Interviewer: The target is a helix-turn-helix transcriptional regulator from Actinomycetes, possibly just one domain: MLANIGRAITGVVPSVQDRLARSAAELVATLAADCASRLVADARPATQSLFDRITDSIESTLGDPDLGPQAIADQNGVSLRYLHQLFQRQGTTVGRWIRSRRLDAARRELARPDALRREVSAVAARWGFTSASHFSRAFRETYGISPVQWRTQARAAAHSEQGHGA

The starting design is an 81-residue minibinder: PPDRFDLSNPEQLAEFELILDELESTYDLGGPAAVRRAIAALRREGRIGPRSVRQLLEALARTADDADARAFAREYLEEIR

In silico complex, binder last:
């Protein structure tokens, strides 16, 4: 709540409860002092609903190379400060969340049976990475193998399954 | 906004951490060039002063999860000495 007060009200509808924080022009949609008097965990149901909405929004726009914290905040009607706080409470950052989701999507695409017809760089670009080398390093750091190695491994597994299930 | 952050002040620490999270996210999404543009924009908007840039890059070099982001921050720090 108080974090939302720290800025001029910017059209954010804070998640304190639906009843709160509607539109005060220069003030915040804020978590009441009663939120502060409750344990942080007690705000979890309403905060989790907003977090789920935001992460769903991120999932639907992963391929947009312009996806970023400010665009997400604008699209979801929350302040940039509040957005970062939401992800901080989840133990992550907005950027790390986006990168993780993009890597996971690329990893799944590279495992598809027809992935060998697609260059690794094209898959990276489809999921919003603007640098193939940045993608490859991030992929390896996350999964322990390169995107090319992963595609090869997934192809070998699919061949094995076709031999058993076909 | 102050020329540099006083990290013993809770409000300034919170703003510092917010901008630091923003810069790390920016690096993850757009790499070095994106961070340079973001810092320039923060300077032009008056959100940070010149000494704050050093503070932010020092923190980024220390705390970013990505080794390349840490190396970039150290390199940028050398440029602004």
């Amino acid at each position: 709540m108080l974090a939302n007060i720290g800025r001029a009200i910017t059209g954010v509808v804070p998640s304190v409860q639906d009843r709160l924080a509607r539109s005060a022009a220069e003030l915040v949609a804020t978590l009441a002092a009663d939120c502060a008097s409750r344990l942080v965990a007690d705000a979890r149901p309403a905060t989790q609903s907003l977090f789920d909405r935001i992460t769903d929004s991120i999932e639907s726009t992963l391929g947009d190379p312009d996806l970023g914290p400010q665009a997400i905040a604008d699209q979801n009607g929350v302040s940039l400060r509040y957005l970062h706080q939401l992800f901080q409470r989840q133990g992550t950052t907005v950027g790390r969340w986006i990168r993780s989701r993009r890597l996971d999507a690329a990893r799944r695409e590279l495992a598809r049976p027809d992935a060998l017809r697609r260059e690794v760089s094209a898959v990276a670009a489809r999921w919003g990475f603007t640098s193939a080398s940045h993608f490859s390093r991030a992929f390896r750091e996350t999964y322990g193998i390169s995107p090319v190695q992963w595609r090869t491994q997934a192809r070998a597994a699919a061949h094995s399954e076709q031999g058993h299930g076909a | 906004p102050p020329d540099r952050f006083d990290l013993s002040n809770p409000e300034q620490l919170a703003e510092f951490e917010l901008i630091l999270d923003e810069l790390e996210s920016t690096y993850d999404l757009g790499g070095p060039a994106a961070v340079r543009r973001a810092i320039a924009a923060l300077r032009r908007e008056g959100r940070i002063g010149p000494r704050s840039v050093r503070q932010l890059l020092e923190a980024l070099a220390r705390t970013a999860d990505d080794a390349d982001a840490r190396a970039f921050a150290r390199e940028y720090l050398e440029e602004i000495r």

Where do they meet?

Designer: The target offers a largely helical surface, with Arg81, His84, Gly95, Arg96, Ile98 and Arg99 leading across to His134, Arg137 and Glu141. The binder's first helix lies along it, while binder residues 65 to 68 approach the target's Arg96, Arg137 and Glu141. Every structure and effect on binding here is a model's presumably reasonable guess, not a measurement.

Interviewer: The first candidate is Leu18Arg. The binder's Leu18 rests against the target's Arg81 and His84. What happens?

Designer: It is predicted to bind far worse, with no reliable placement on the target. A positive charge beside Arg81 is probably repelled. The starting design remains the incumbent, our best so far.

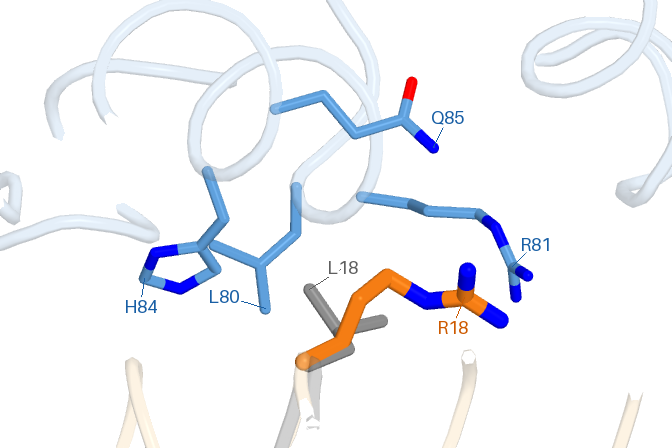
Leu18Arg overlaid on the earlier pose, with the old side chain gray, the new one orange, and target residues Leu80, Arg81, His84 and Gln85 blue. The close-ups each come from a single predicted structure, whose polar contacts are dashed; the text goes by what most predictions agree on, which may be fewer bonds.

Interviewer: And Leu18Phe, at the same spot?

Designer: Predicted affinity is higher, making this the incumbent. The pose shifts, and the ring reaches the target's Leu80 as well as Arg81 and His84. A broad nonpolar face probably covers this patch more fully.

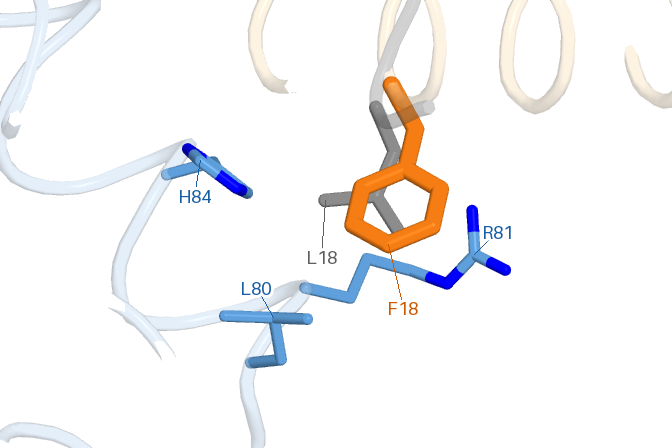
Leu18Phe with the target's Leu80, Arg81 and His84.

Interviewer: What about Ala14Gly? The binder's Ala14 only grazes the target's Arg81.

Designer: It comes out behind in the prediction. The pose moves, but that marginal contact persists, so I suspect glycine's flexibility destabilizes the helix.

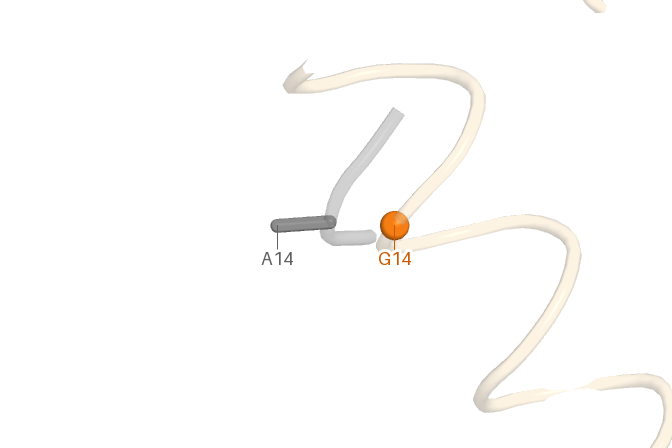
Ala14Gly, with no target residue close enough to draw.

Interviewer: The binder's Ser25 hydrogen bonds to the backbone of target Gly95. How does Ser25Asn fare?

Designer: Predicted binding is greatly reduced, and the model cannot settle on a pose. The longer side chain may not fit against that backbone as this incumbent sits.

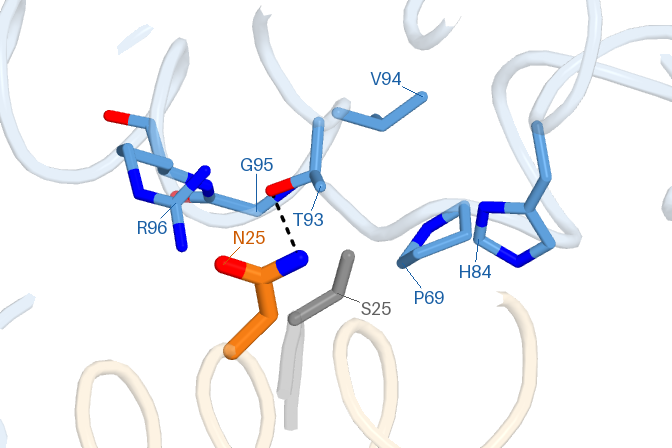
Ser25Asn near the target's Pro69, Thr93, Val94 and Gly95.

Interviewer: Next is Asp66Ser. In the incumbent, this loop aspartate forms a salt bridge with the target's Arg99 but also lies near its Glu141.

Designer: Predicted affinity increases greatly, and this becomes the incumbent. Ser66 hydrogen bonds to Glu141, as do the backbones of binder Ala67 and Asp68 in the shifted pose. Binder Asp28 loses its bonds to target Thr93 and Arg96. Relieving the repulsion between acids apparently outweighs the lost salt bridges.

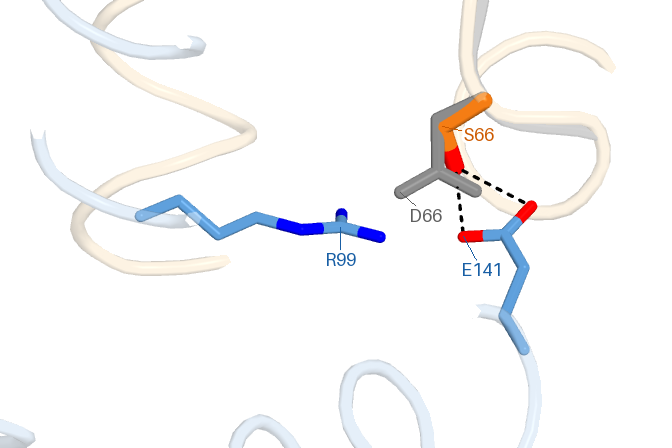
Asp66Ser with the target's Arg99 and Glu141, the old binder overlaid on the new pose.

Interviewer: Ala71, in the binder's fourth helix, has no consistent contact with the target. What does Ala71Arg do?

Designer: Predicted binding is essentially unchanged, so the incumbent stays. Although the pose shifts, the arginine finds no lasting partner.

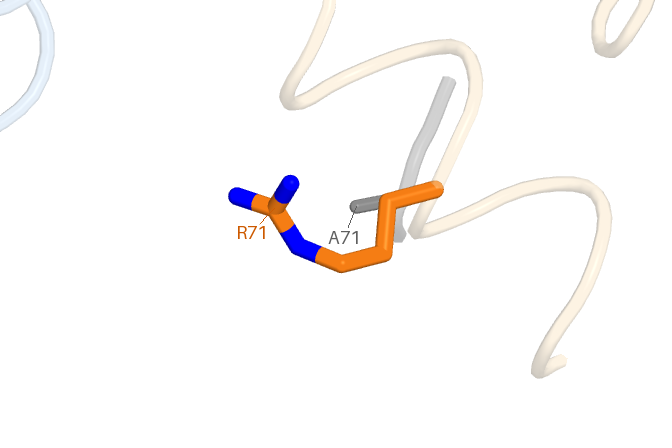
Ala71Arg, with no target residue within drawing range.

Interviewer: Now Ala71Arg comes with Asp21Thr and Asp65Leu. Binder Asp21 leans on target His84, and Asp65 lies against target Arg96 in a salt bridge.

Designer: This candidate comes out ahead in the prediction, and all three substitutions carry forward. Thr21 keeps His84 and hydrogen bonds to target Gln88. Leu65 stays against Arg96 without the charge pairing, and Arg71 still lacks a partner. The pose shifts, restoring binder Asp28's bonds to Thr93 and Arg96. Since Ala71Arg alone is neutral, the other two may matter more, but I cannot apportion the gain.

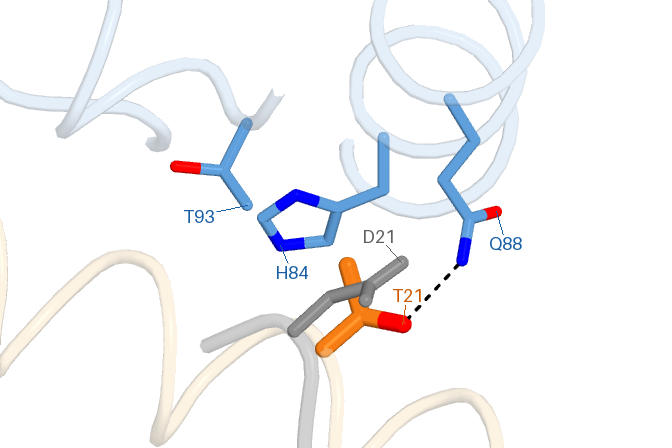
Asp21Thr with the target's His84, Gln88 and Thr93.

Interviewer: What about Ser25Asn together with Ser66Asn? The binder's serines hydrogen bond to the target's Gly95 backbone and Glu141, respectively.

Designer: The pair is predicted to bind better and becomes the incumbent. Asn25 keeps the backbone bond, adds one to target Thr93, and nestles against Pro69 and Gly95. Asn66 hydrogen bonds to target Arg96 and rests on Arg99. Meanwhile, binder Glu22 settles against Leu80 and His84, and Thr21 lets go of Gln88.

Ser25Asn alone is far behind in the earlier prediction, so its effect seems to depend on its surroundings. The intervening pose shifts may make room for it, or Asn66 may compensate.

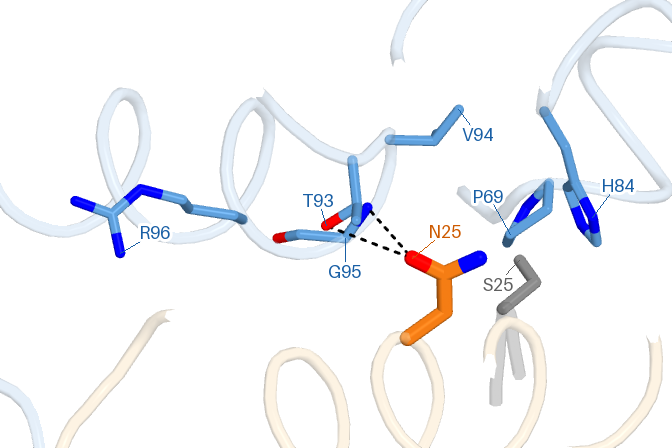
Ser25Asn among the target's Pro69, Thr93, Gly95 and Arg96.

Interviewer: Back to the binder's Ala14, at the fringe of target Arg81. What does Ala14Leu bring?

Designer: Predicted affinity stays about level, and the incumbent stands. Leucine also just brushes Arg81. Unlike glycine, both alanine and leucine favor helices, which may be what counts here.

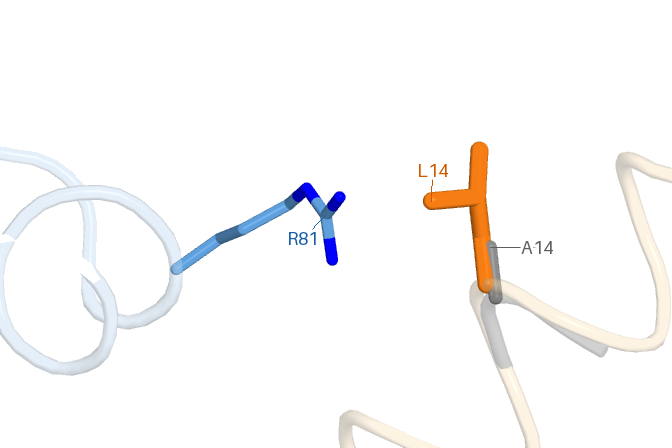
Ala14Leu beside the target's Arg81.

Interviewer: Consider Pro10Ala, Leu13Phe and Glu22Thr. Binder Pro10 and Leu13 make no regular target contact, while Glu22 lies against the target's Leu80 and hydrogen bonds to His84.

Designer: Predicted affinity decreases sharply, leaving no dependable pose. Threonine may be too short to replace Glu22, although the other substitutions could disturb the helix.

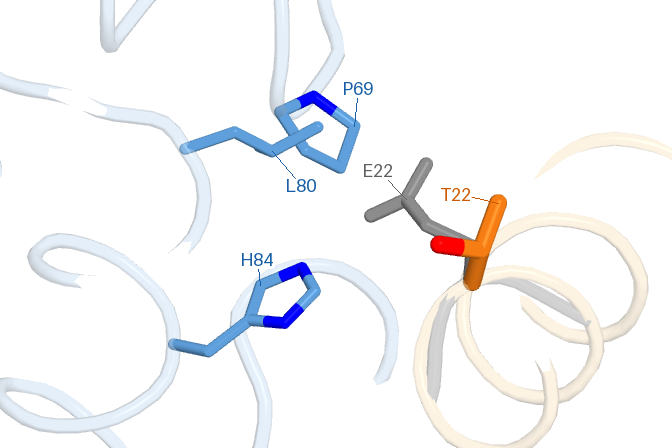
Glu22Thr overlaid on the earlier pose, with the target's Pro69, Leu80 and His84.

Interviewer: How about Glu24Arg with Tyr27Arg? Binder Glu24 skims target Thr93, and Tyr27 rests on target His134, hydrogen bonding through its backbone.

Designer: They come out far behind in the prediction, and the placement is uncertain. Extra positive charge probably suits this arginine-rich surface poorly, and the tyrosine ring is lost too. Neither substitution can be blamed alone.

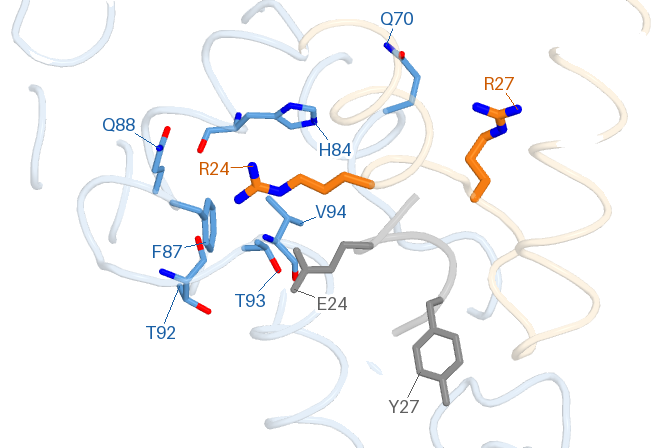
Tyr27Arg and Glu24Arg overlaid on the earlier pose, with target residues including His84, Phe87, Gln88 and Thr93.

Interviewer: Then Asn9Leu, Phe18Glu and Pro32Ala. Binder Asn9 has no stable target contact, Phe18 covers the Leu80 patch, and Pro32 just reaches the target's His134 and Arg137.

Designer: Predicted binding is much reduced, with no trustworthy pose. Glutamate might seem a match for Arg81, but it gives up the ring's nonpolar coverage. That is my main suspect, though it is not isolated.

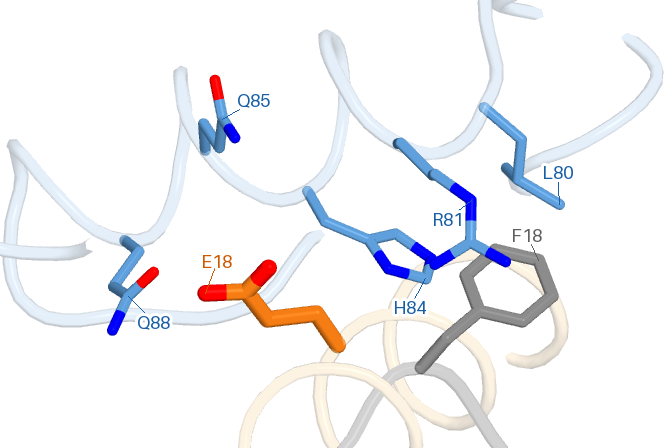
Phe18Glu overlaid on the earlier pose, with the target's Leu80, Arg81 and His84.

Interviewer: And Asn25Phe with Leu29Ser? Binder Asn25 hydrogen bonds to the target's Thr93 and Gly95, while Leu29 sits against Gly95 and Ile98.

Designer: This candidate is predicted to bind much worse and has no well-defined pose. Phenylalanine cannot make those side-chain hydrogen bonds, and serine offers little nonpolar surface. Either could be responsible.

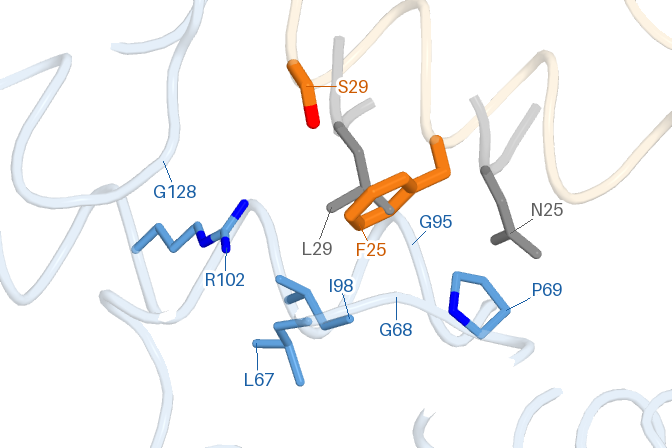
Asn25Phe and Leu29Ser near the target's Pro69, Gly95 and Ile98.

Interviewer: What of Asp68Glu? The binder's Asp68 forms a salt bridge with target Arg99 and lies against Arg137 and the like-charged Glu141.

Designer: Predicted affinity is lower. Glu68 remains beside Glu141 but loses both arginines. Binder Asn66 also leaves Arg99, and binder Arg71 loses the salt bridge it has by now formed with Glu141. The extra length seems to keep the repulsion while forfeiting the attraction.

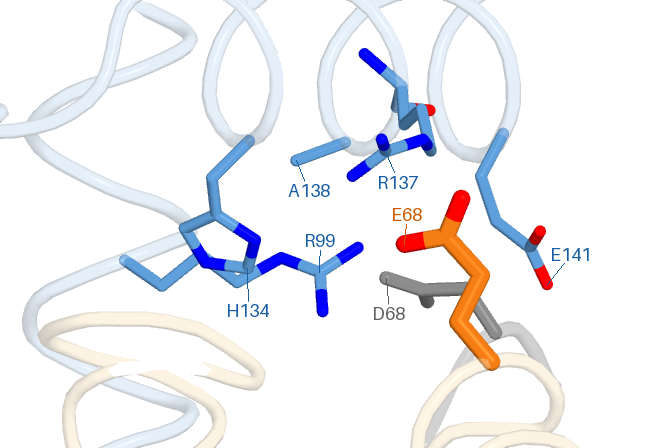
Asp68Glu with the target's Arg99, Arg137 and Glu141.

Interviewer: Suppose that aspartate changes through Asp68Asn, alongside Glu15Thr. Binder Glu15 forms a salt bridge with target Arg81.

Designer: Predicted affinity decreases steeply, and no convincing pose emerges. Asparagine should ease the repulsion from Glu141, but the pair removes salt bridge partners for both Arg81 and Arg99. Their separate costs are unknown.

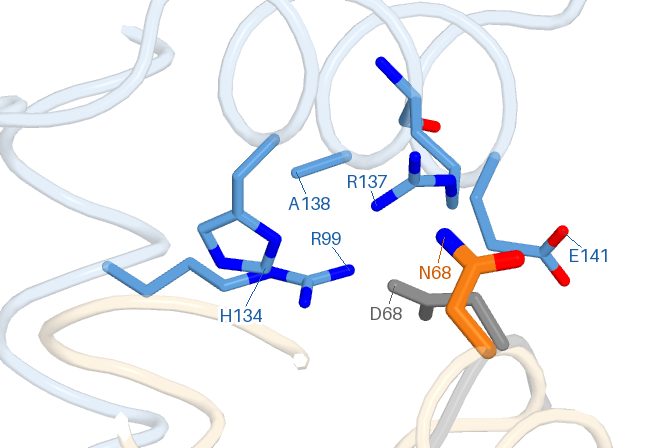
Asp68Asn overlaid on the earlier pose, with the target's Arg99, Arg137 and Glu141.

Interviewer: How does Leu29Thr do alone, where the binder meets the target's Gly95 and Ile98?

Designer: It falls far behind in the prediction, without a settled pose. Threonine is shorter, more polar and less suited to a helix, so it probably cannot fill leucine's place against Ile98.

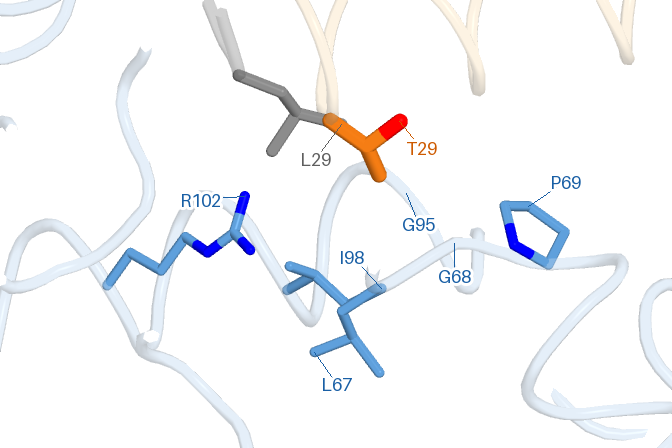
Leu29Thr near the target's Pro69, Gly95 and Ile98.

Interviewer: Take Phe18Ile, Asp28Asn and Leu29Glu. Binder Phe18 and Leu29 hold the nonpolar contacts we've discussed. Asp28 lies against target Gly95 and Arg96, pairs with Arg99, and makes a backbone hydrogen bond to His134.

Designer: Predicted binding is drastically reduced, and the model places the binder with little confidence. Losing the ring, neutralizing Arg99's partner and putting a charge against Ile98 could each contribute.

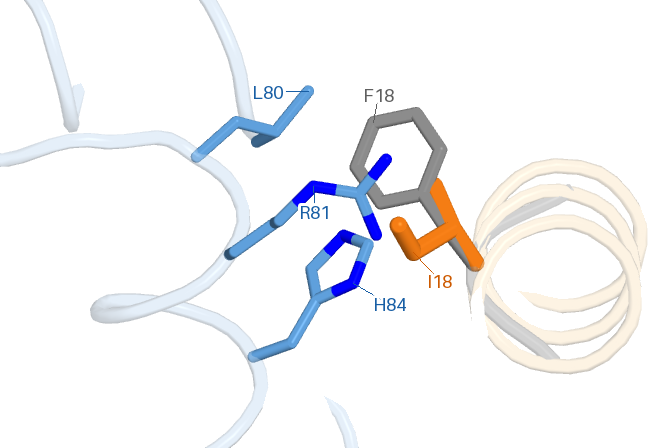
Phe18Ile overlaid on the earlier pose, with the target's Leu80, Arg81 and His84.

Interviewer: And Ala14Trp, Glu17Ile and Asp28Ile? Binder Ala14 is peripheral, Glu17 has no sustained target contact, and Asp28 has that salt bridge to Arg99.

Designer: Predicted affinity is far lower, again with no credible pose. Isoleucine cannot pair with Arg99, though the bulky tryptophan or the change at 17 might also interfere.

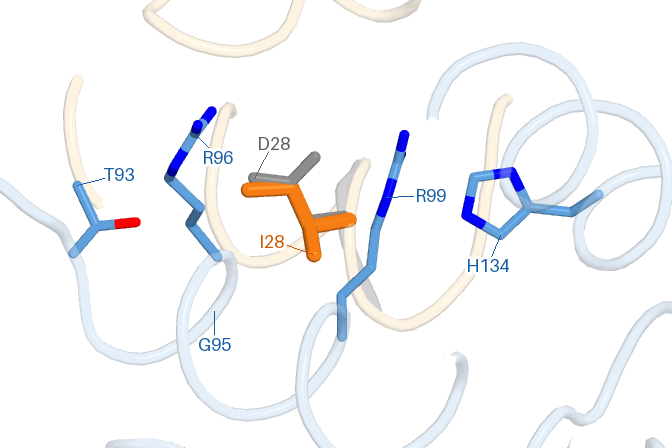
Asp28Ile overlaid on the earlier pose, with the target's Gly95, Arg96, Arg99 and His134.

Interviewer: Which design comes out best overall?

Designer: The incumbent carrying Leu18Phe, Asp21Thr, Ser25Asn, Asp65Leu, Asp66Asn and Ala71Arg relative to the start. It is predicted to bind far better than the starting design, with a confidently modelled interface.

Its sequence is: PPDRFDLSNPEQLAEFEFILTELENTYDLGGPAAVRRAIAALRREGRIGPRSVRQLLEALARTALNADARRFAREYLEEIR

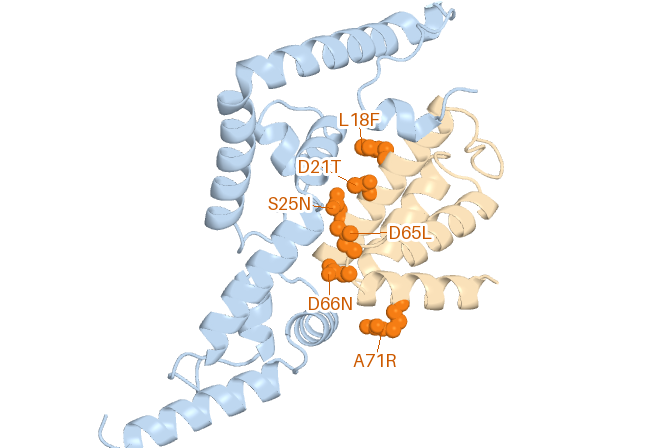
The whole final complex, with the target pale blue, the binder pale orange, and side chains that differ from the start as orange spheres.

Interviewer: So what does this target want from a binder?

Designer: The predictions favor nonpolar anchors on the first helix: phenylalanine at binder position 18 over the target's Leu80, Arg81 and His84, and leucine at 29 against Gly95 and Ile98. Between them, position 25 suits a small hydrogen-bonding side chain, with asparagine favored only in the later setting.

They also favor carefully placed charge. Aspartate at binder position 68 reaches target Arg99 where glutamate does not, while 66, near target Glu141, does better neutral and polar. Binder Glu15 and Asp28 pair with Arg81 and Arg99, Glu22 meets His84, and Tyr27 meets His134. These look worth keeping, though they are only changed in combinations. The evidence for binder Thr21, Leu65 and Arg71 is likewise shared.

The predictions argue against arginine at 18, glycine at 14, a small polar residue at 29, a longer acid at 68, and probably added positive charge where the first helix faces the target's arginines.